Q: The target is small ribosomal subunit protein eS12 from Dictyostelium discoideum: MEGDAPVIAANPLEKNTDPMVALQKVIKESLAVQGVARGLHETVKALDKRTARLCVLASNCDEPNFVRLVKALATEHNIPLIEVPDNKALGEWAGLCKLDKDLAARKVVACSTLVIKTFGKESDDYKFLMEYISKQ

The starting minibinder is: QTPFEEARRFSREQGQDEEAYLKILVIYVFLSREERARLSSEELVRLAARMKRDGFRRFLSVAAQPGGAEALREYLNER

A: All structures and binding outcomes discussed here are computed predictions, not measurements.

Q: Binder V29 rests against target L69. How does V29K stack up against the starting design on binding?

A: Behind it, by prediction. The variant has no reliable bound pose, so its contacts are unknown, but a charged lysine plausibly sits poorly against a hydrophobic leucine.

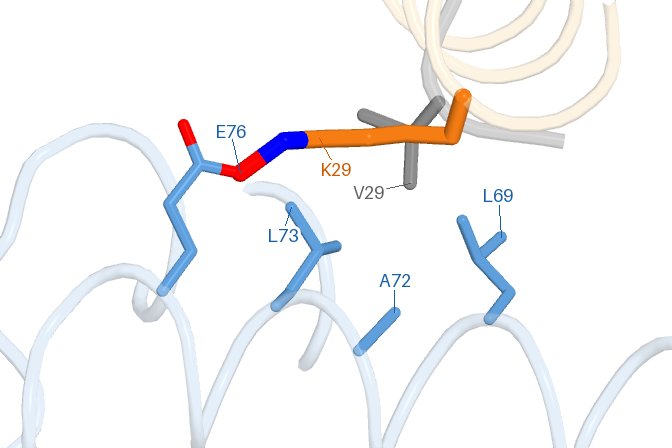
V29K is shown near target L69, A72, L73 and E76, with the old side chain gray, the new one orange and target residues blue. Dashes in these pictures mark polar contacts in a single prediction; some don't hold up in repeat predictions, and the text doesn't count them.

Q: Binder L22 lies against target K45. Does L22K leave the target bound more firmly?

A: No, less firmly in the model, and no dependable pose emerges. Lysine may lose leucine's fit while bringing like charge near target K45.

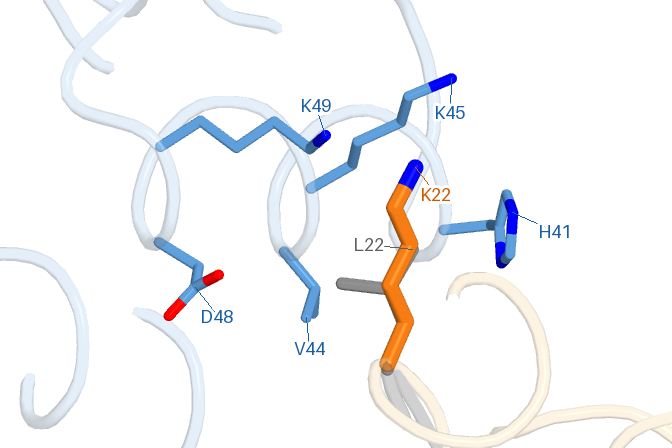
L22K is overlaid on the earlier pose, with target H41, V44, K45, D48 and K49.

Q: Does L22S, at that same contact with target K45, show enhanced affinity?

A: No, predicted affinity is diminished, and the pose is again uncertain. Serine is probably too small and polar to replace leucine's packing.

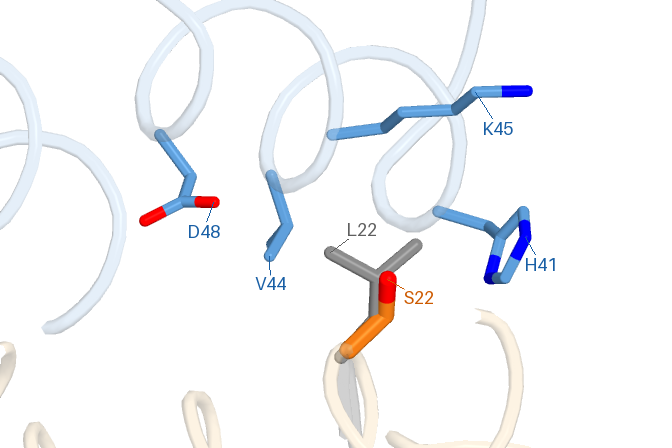
L22S is overlaid on the earlier pose, with target H41, V44, K45 and D48.

Q: Binder F30 contacts target N65 and R68, with a backbone hydrogen bond to R68. How does F30V change affinity?

A: It is predicted to raise it greatly, and this variant becomes the working design. V30 keeps the N65 contact and the hydrogen bond but no longer packs against R68. Binder F4, L22 and R57 gain contacts with target A72, V44 and F66, respectively. Removing the bulky ring may let the whole binder settle closer.

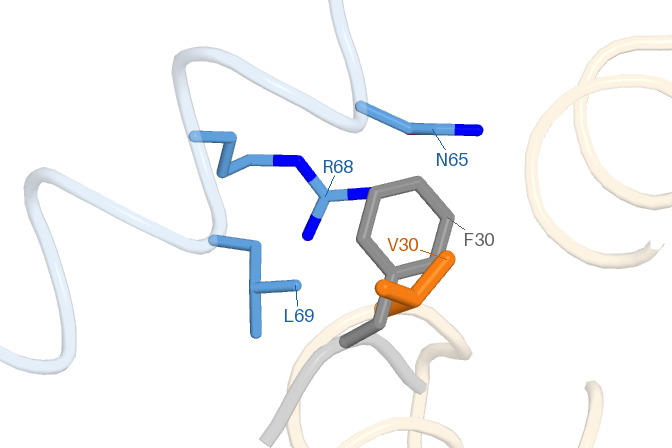
F30V is shown with target N65, R68 and L69.

Q: Binder L22 now touches target V44, K45 and D48. How does L22I compare with the working design?

A: Far behind it in predicted binding. I22 keeps V44 and D48 but loses K45. Binder V26 gains target V44, while binder R57 loses target F66. Isoleucine branches closer to the backbone, so shape seems to matter here beyond hydrophobicity.

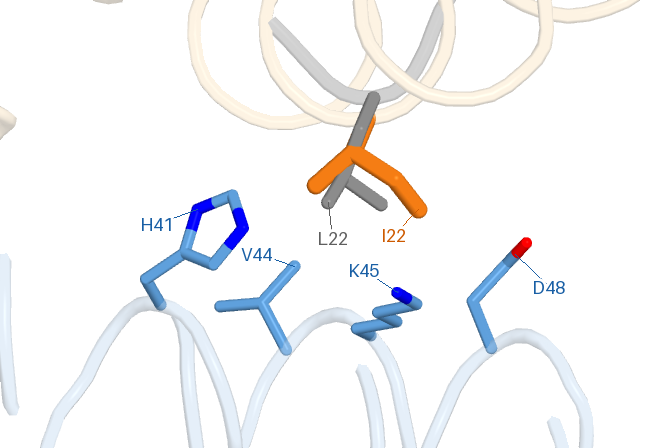
L22I is shown with target H41, V44, K45 and D48.

Q: Binder L60 sits against target N65 and F66. Is the target held more firmly with L60N?

A: No, far less firmly, as modelled. N60 hydrogen-bonds to target E63 and N65 but leaves F66. Among other shifts, binder F56 trades target H41 and V44 for F66. The new polar bonds apparently cannot repay the lost hydrophobic packing.

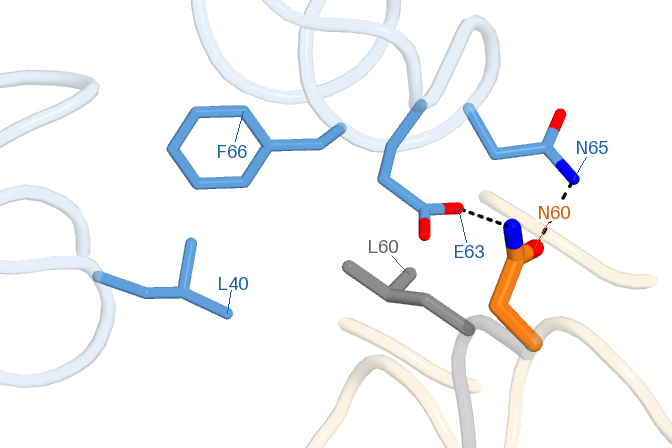
L60N is shown with target L40, E63, N65 and F66.

Q: Binder V29 touches target L69 and now has a backbone hydrogen bond to R68. Does V29F enhance affinity?

A: No, computed affinity is sharply diminished. F29 reaches target L69 and A72 but loses the hydrogen bond, and binder R57 loses both its salt bridge to target E63 and its contact with F66. The ring may wedge the surfaces apart.

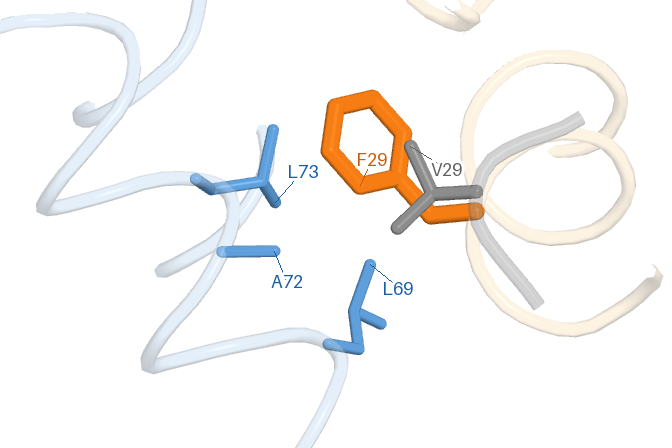
V29F is shown with target L69, A72 and L73.

Q: What does L22Y do to affinity, replacing the binder leucine that meets target V44, K45 and D48?

A: It is expected to lower it. Y22 touches target K45, D48 and K49 but gives up V44. The larger ring probably fits less well, despite a new salt bridge between binder E19 and target K45.

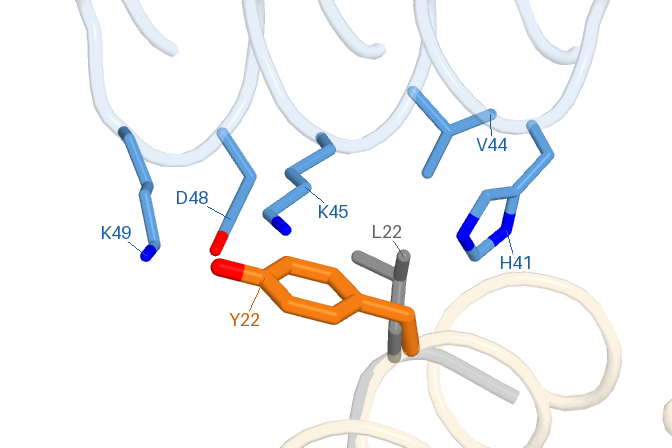
L22Y is shown with target H41, V44, K45, D48 and K49.

Q: Binder F56 covers target L40, H41 and V44. How does F56M stack up on binding?

A: Ahead, by prediction, so the working design becomes F30V/F56M. M56 touches the same residues, so the contacts don't explain the gain, though flexible methionine might conform better to this patch.

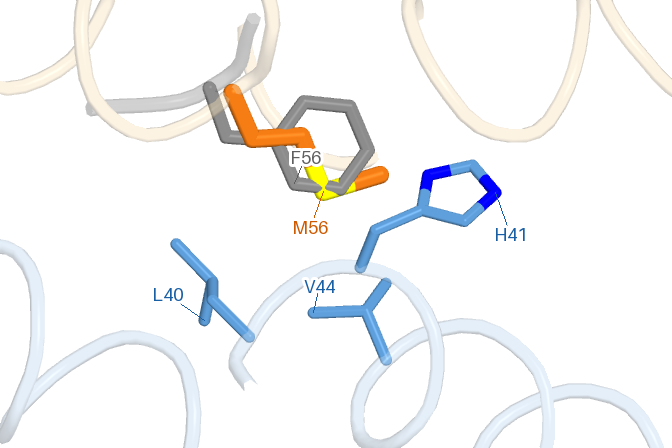
F56M is shown with target L40, H41 and V44.

Q: Binder T2, in a loop, has no lasting target contact. Does T2S give a firmer hold?

A: No, the modelled hold is about as firm, and T2 stays. Serine makes no steady contact either, which probably explains the indifference.

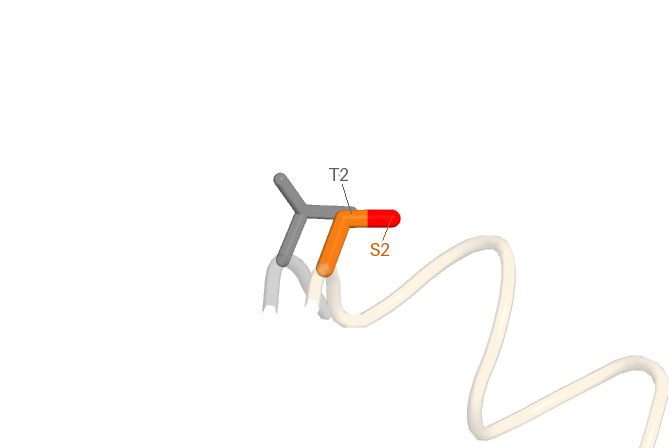
T2S is shown with no target residue close enough to draw.

Q: Binder E35, in helix 3, also lacks a steady target contact. Does E35P show enhanced affinity?

A: No, predicted affinity is diminished. P35 stays off the target. Binder E19 and Y21 gain contacts with target K45 and D48, but binder R33 comes near the like-charged target R68. Proline may disturb the helix and affect the interface indirectly.

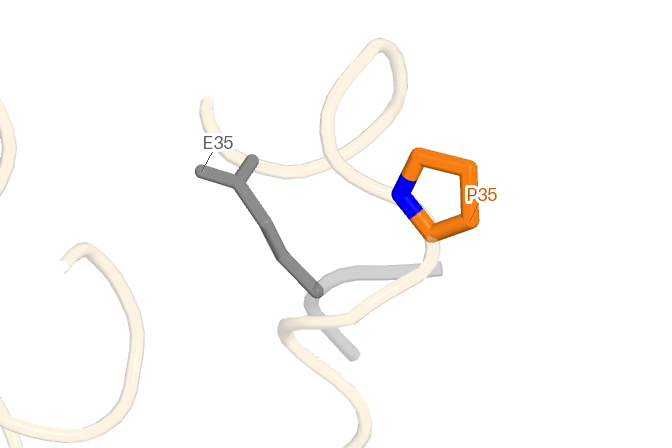
E35P is shown with the old binder overlaid on the new pose and no target residue close enough to draw.

Q: Binder V26, in helix 2, leans on target L69. How does V26P change affinity?

A: It probably leaves it unchanged, according to the model, and V26 stays. P26 still touches L69, although binder L22 loses target V44 and binder M56 loses target H41. Proline often strains helices, but its compact nonpolar ring may stand in for valine here.

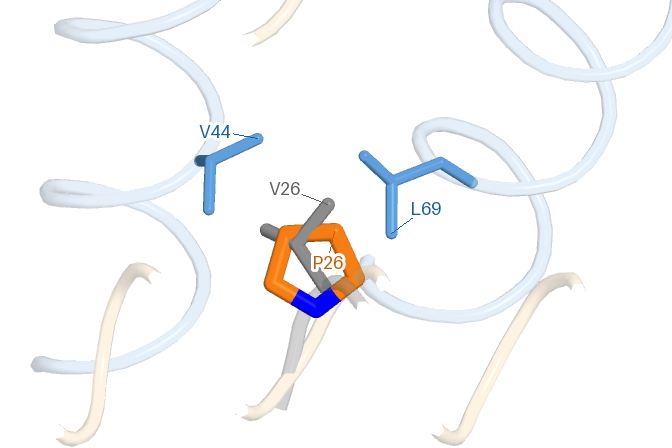
V26P is shown with target V44 and L69.

Q: Binder E18 forms a salt bridge with target K49. Where does E18D stand against the working design?

A: Roughly level in predicted binding, and it is not kept. The shorter aspartate only grazes K49, suggesting that the salt bridge contributes little.

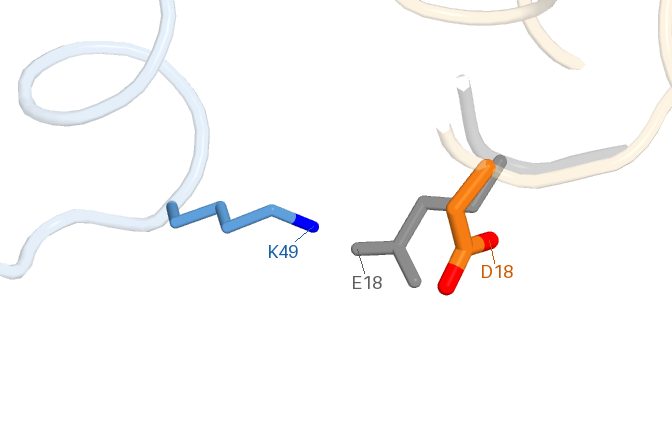
E18D is shown with target K49.

Q: Binder L60 now nestles against target N65, F66 and L69. Does L60F bind the target more firmly?

A: No, far less firmly, by prediction. F60 keeps those contacts and adds target L40 and E63. Yet among other shifts, binder R57 loses target E63 and F66, and binder L22 loses target V44. The ring seems to gain contacts by displacing other useful ones.

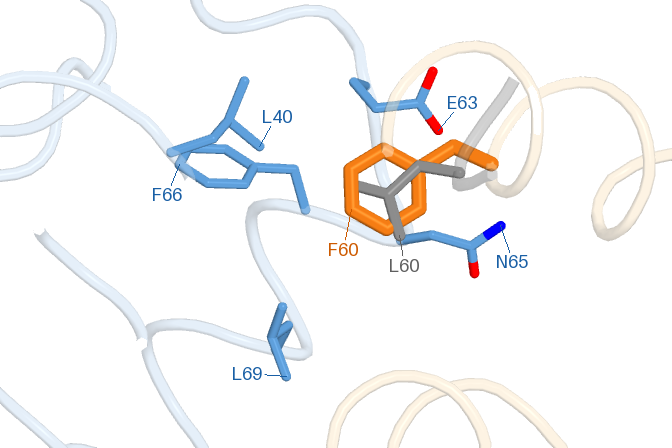
L60F is shown with target L40, E63, N65, F66 and L69.

Q: Binder A64, in helix 5, just brushes target N65. Is affinity enhanced with A64Y?

A: No, computed affinity is greatly diminished, and there is no trustworthy pose to inspect. There may be too little room for tyrosine.

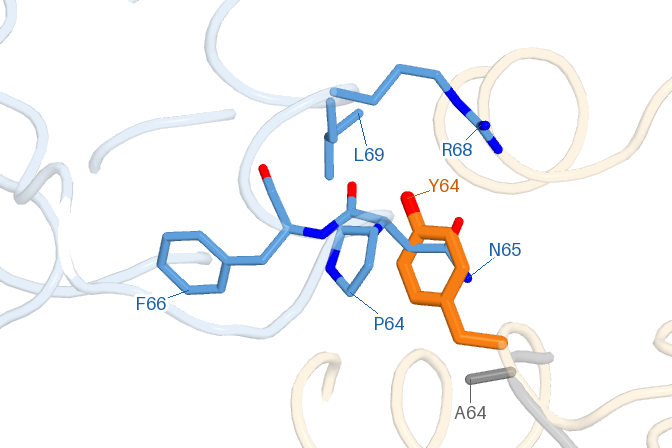
A64Y is overlaid on the earlier pose, with target P64, N65, F66, R68 and L69.

Q: How does V29A change affinity, at the binder valine resting on target L69?

A: It is predicted to lower it steeply. A29 hardly reaches L69, though binder Y21 gains packing against target D48. Together with lysine and phenylalanine, this suggests the position needs a nonpolar side chain of about valine's size.

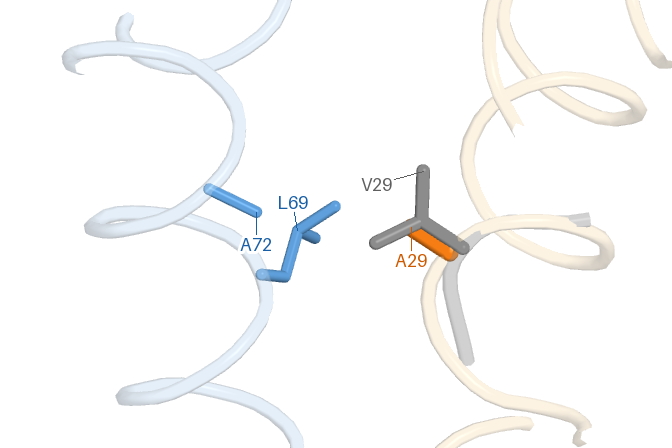
V29A is shown with target L69 and A72.

Q: Back at binder L22, against target V44, K45 and D48, how does L22M stack up?

A: Behind the working design in modelled binding. M22 keeps V44 and K45 but loses D48, and binder Y21 loses its hydrogen bond to that aspartate. Leucine's shape appears best suited to reaching across this patch.

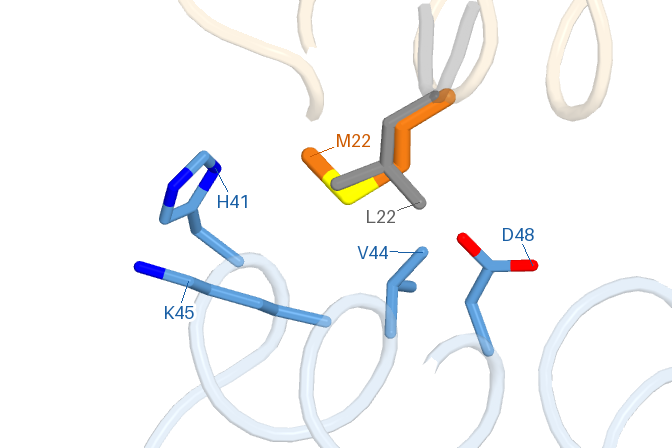
L22M is shown with target H41, V44, K45 and D48.

Q: E18A replaces the binder glutamate paired with target K49. Does it leave the target bound more firmly?

A: No, about as firmly in the prediction, so E18 stays. A18 has no steady target contact, again suggesting that the salt bridge is dispensable.

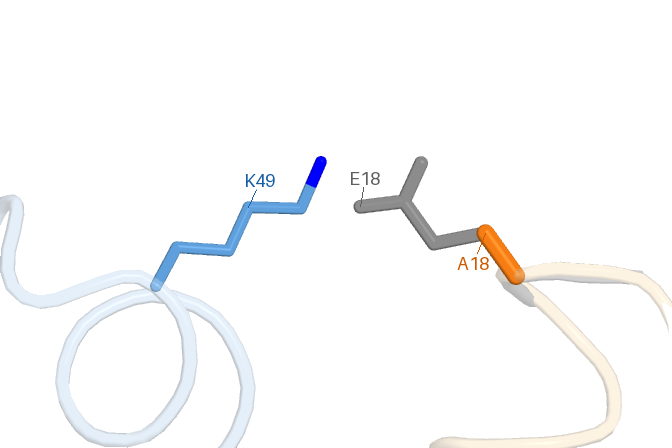
E18A is shown with target K49.

Q: Which design comes out best overall?

A: F30V/F56M, with a confidently modelled interface and far better predicted binding than the start: QTPFEEARRFSREQGQDEEAYLKILVIYVVLSREERARLSSEELVRLAARMKRDGMRRFLSVAAQPGGAEALREYLNER

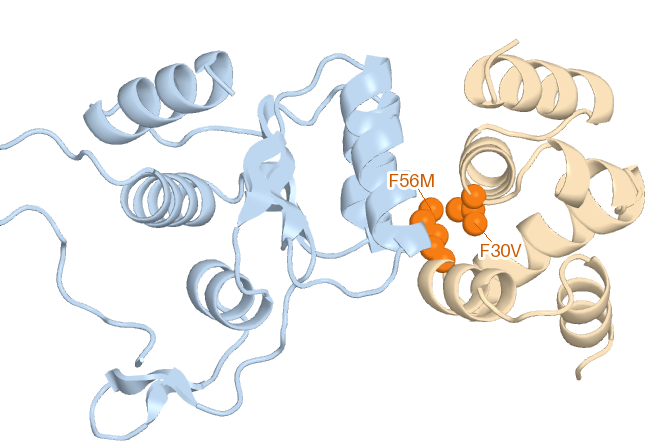
The final complex is shown with the target pale blue, the binder pale orange and the F30V/F56M side chains as orange spheres.

Q: What does this target want from a binder?

A: The predictions favor closely fitted, moderately sized nonpolar side chains on binder helices 2 and 5. On helix 2, that means leucine at 22 against target V44, K45 and D48, valine at 29 against target L69, and valine at 30 against target N65 and L69. On helix 5, it means methionine at 56 over target L40, H41 and V44, and leucine at 60 against target N65, F66 and L69.

Around that core, binder F4 lies on target A72, L73 and E76, binder Y21 and L25 meet target D48, and binder R57 pairs with target E63, though no variant tests these residues directly. Binder positions 2, 18 and 26 tolerate the substitutions tried, without predicted gain.

The predictions disfavor aromatic rings at binder positions 22, 29, 30, 56, 60 and 64, and proline at 35. They also argue against putting charged, polar or undersized side chains in the core, and even against isoleucine or methionine at 22. Fit appears to count for more than added hydrogen bonds or salt bridges.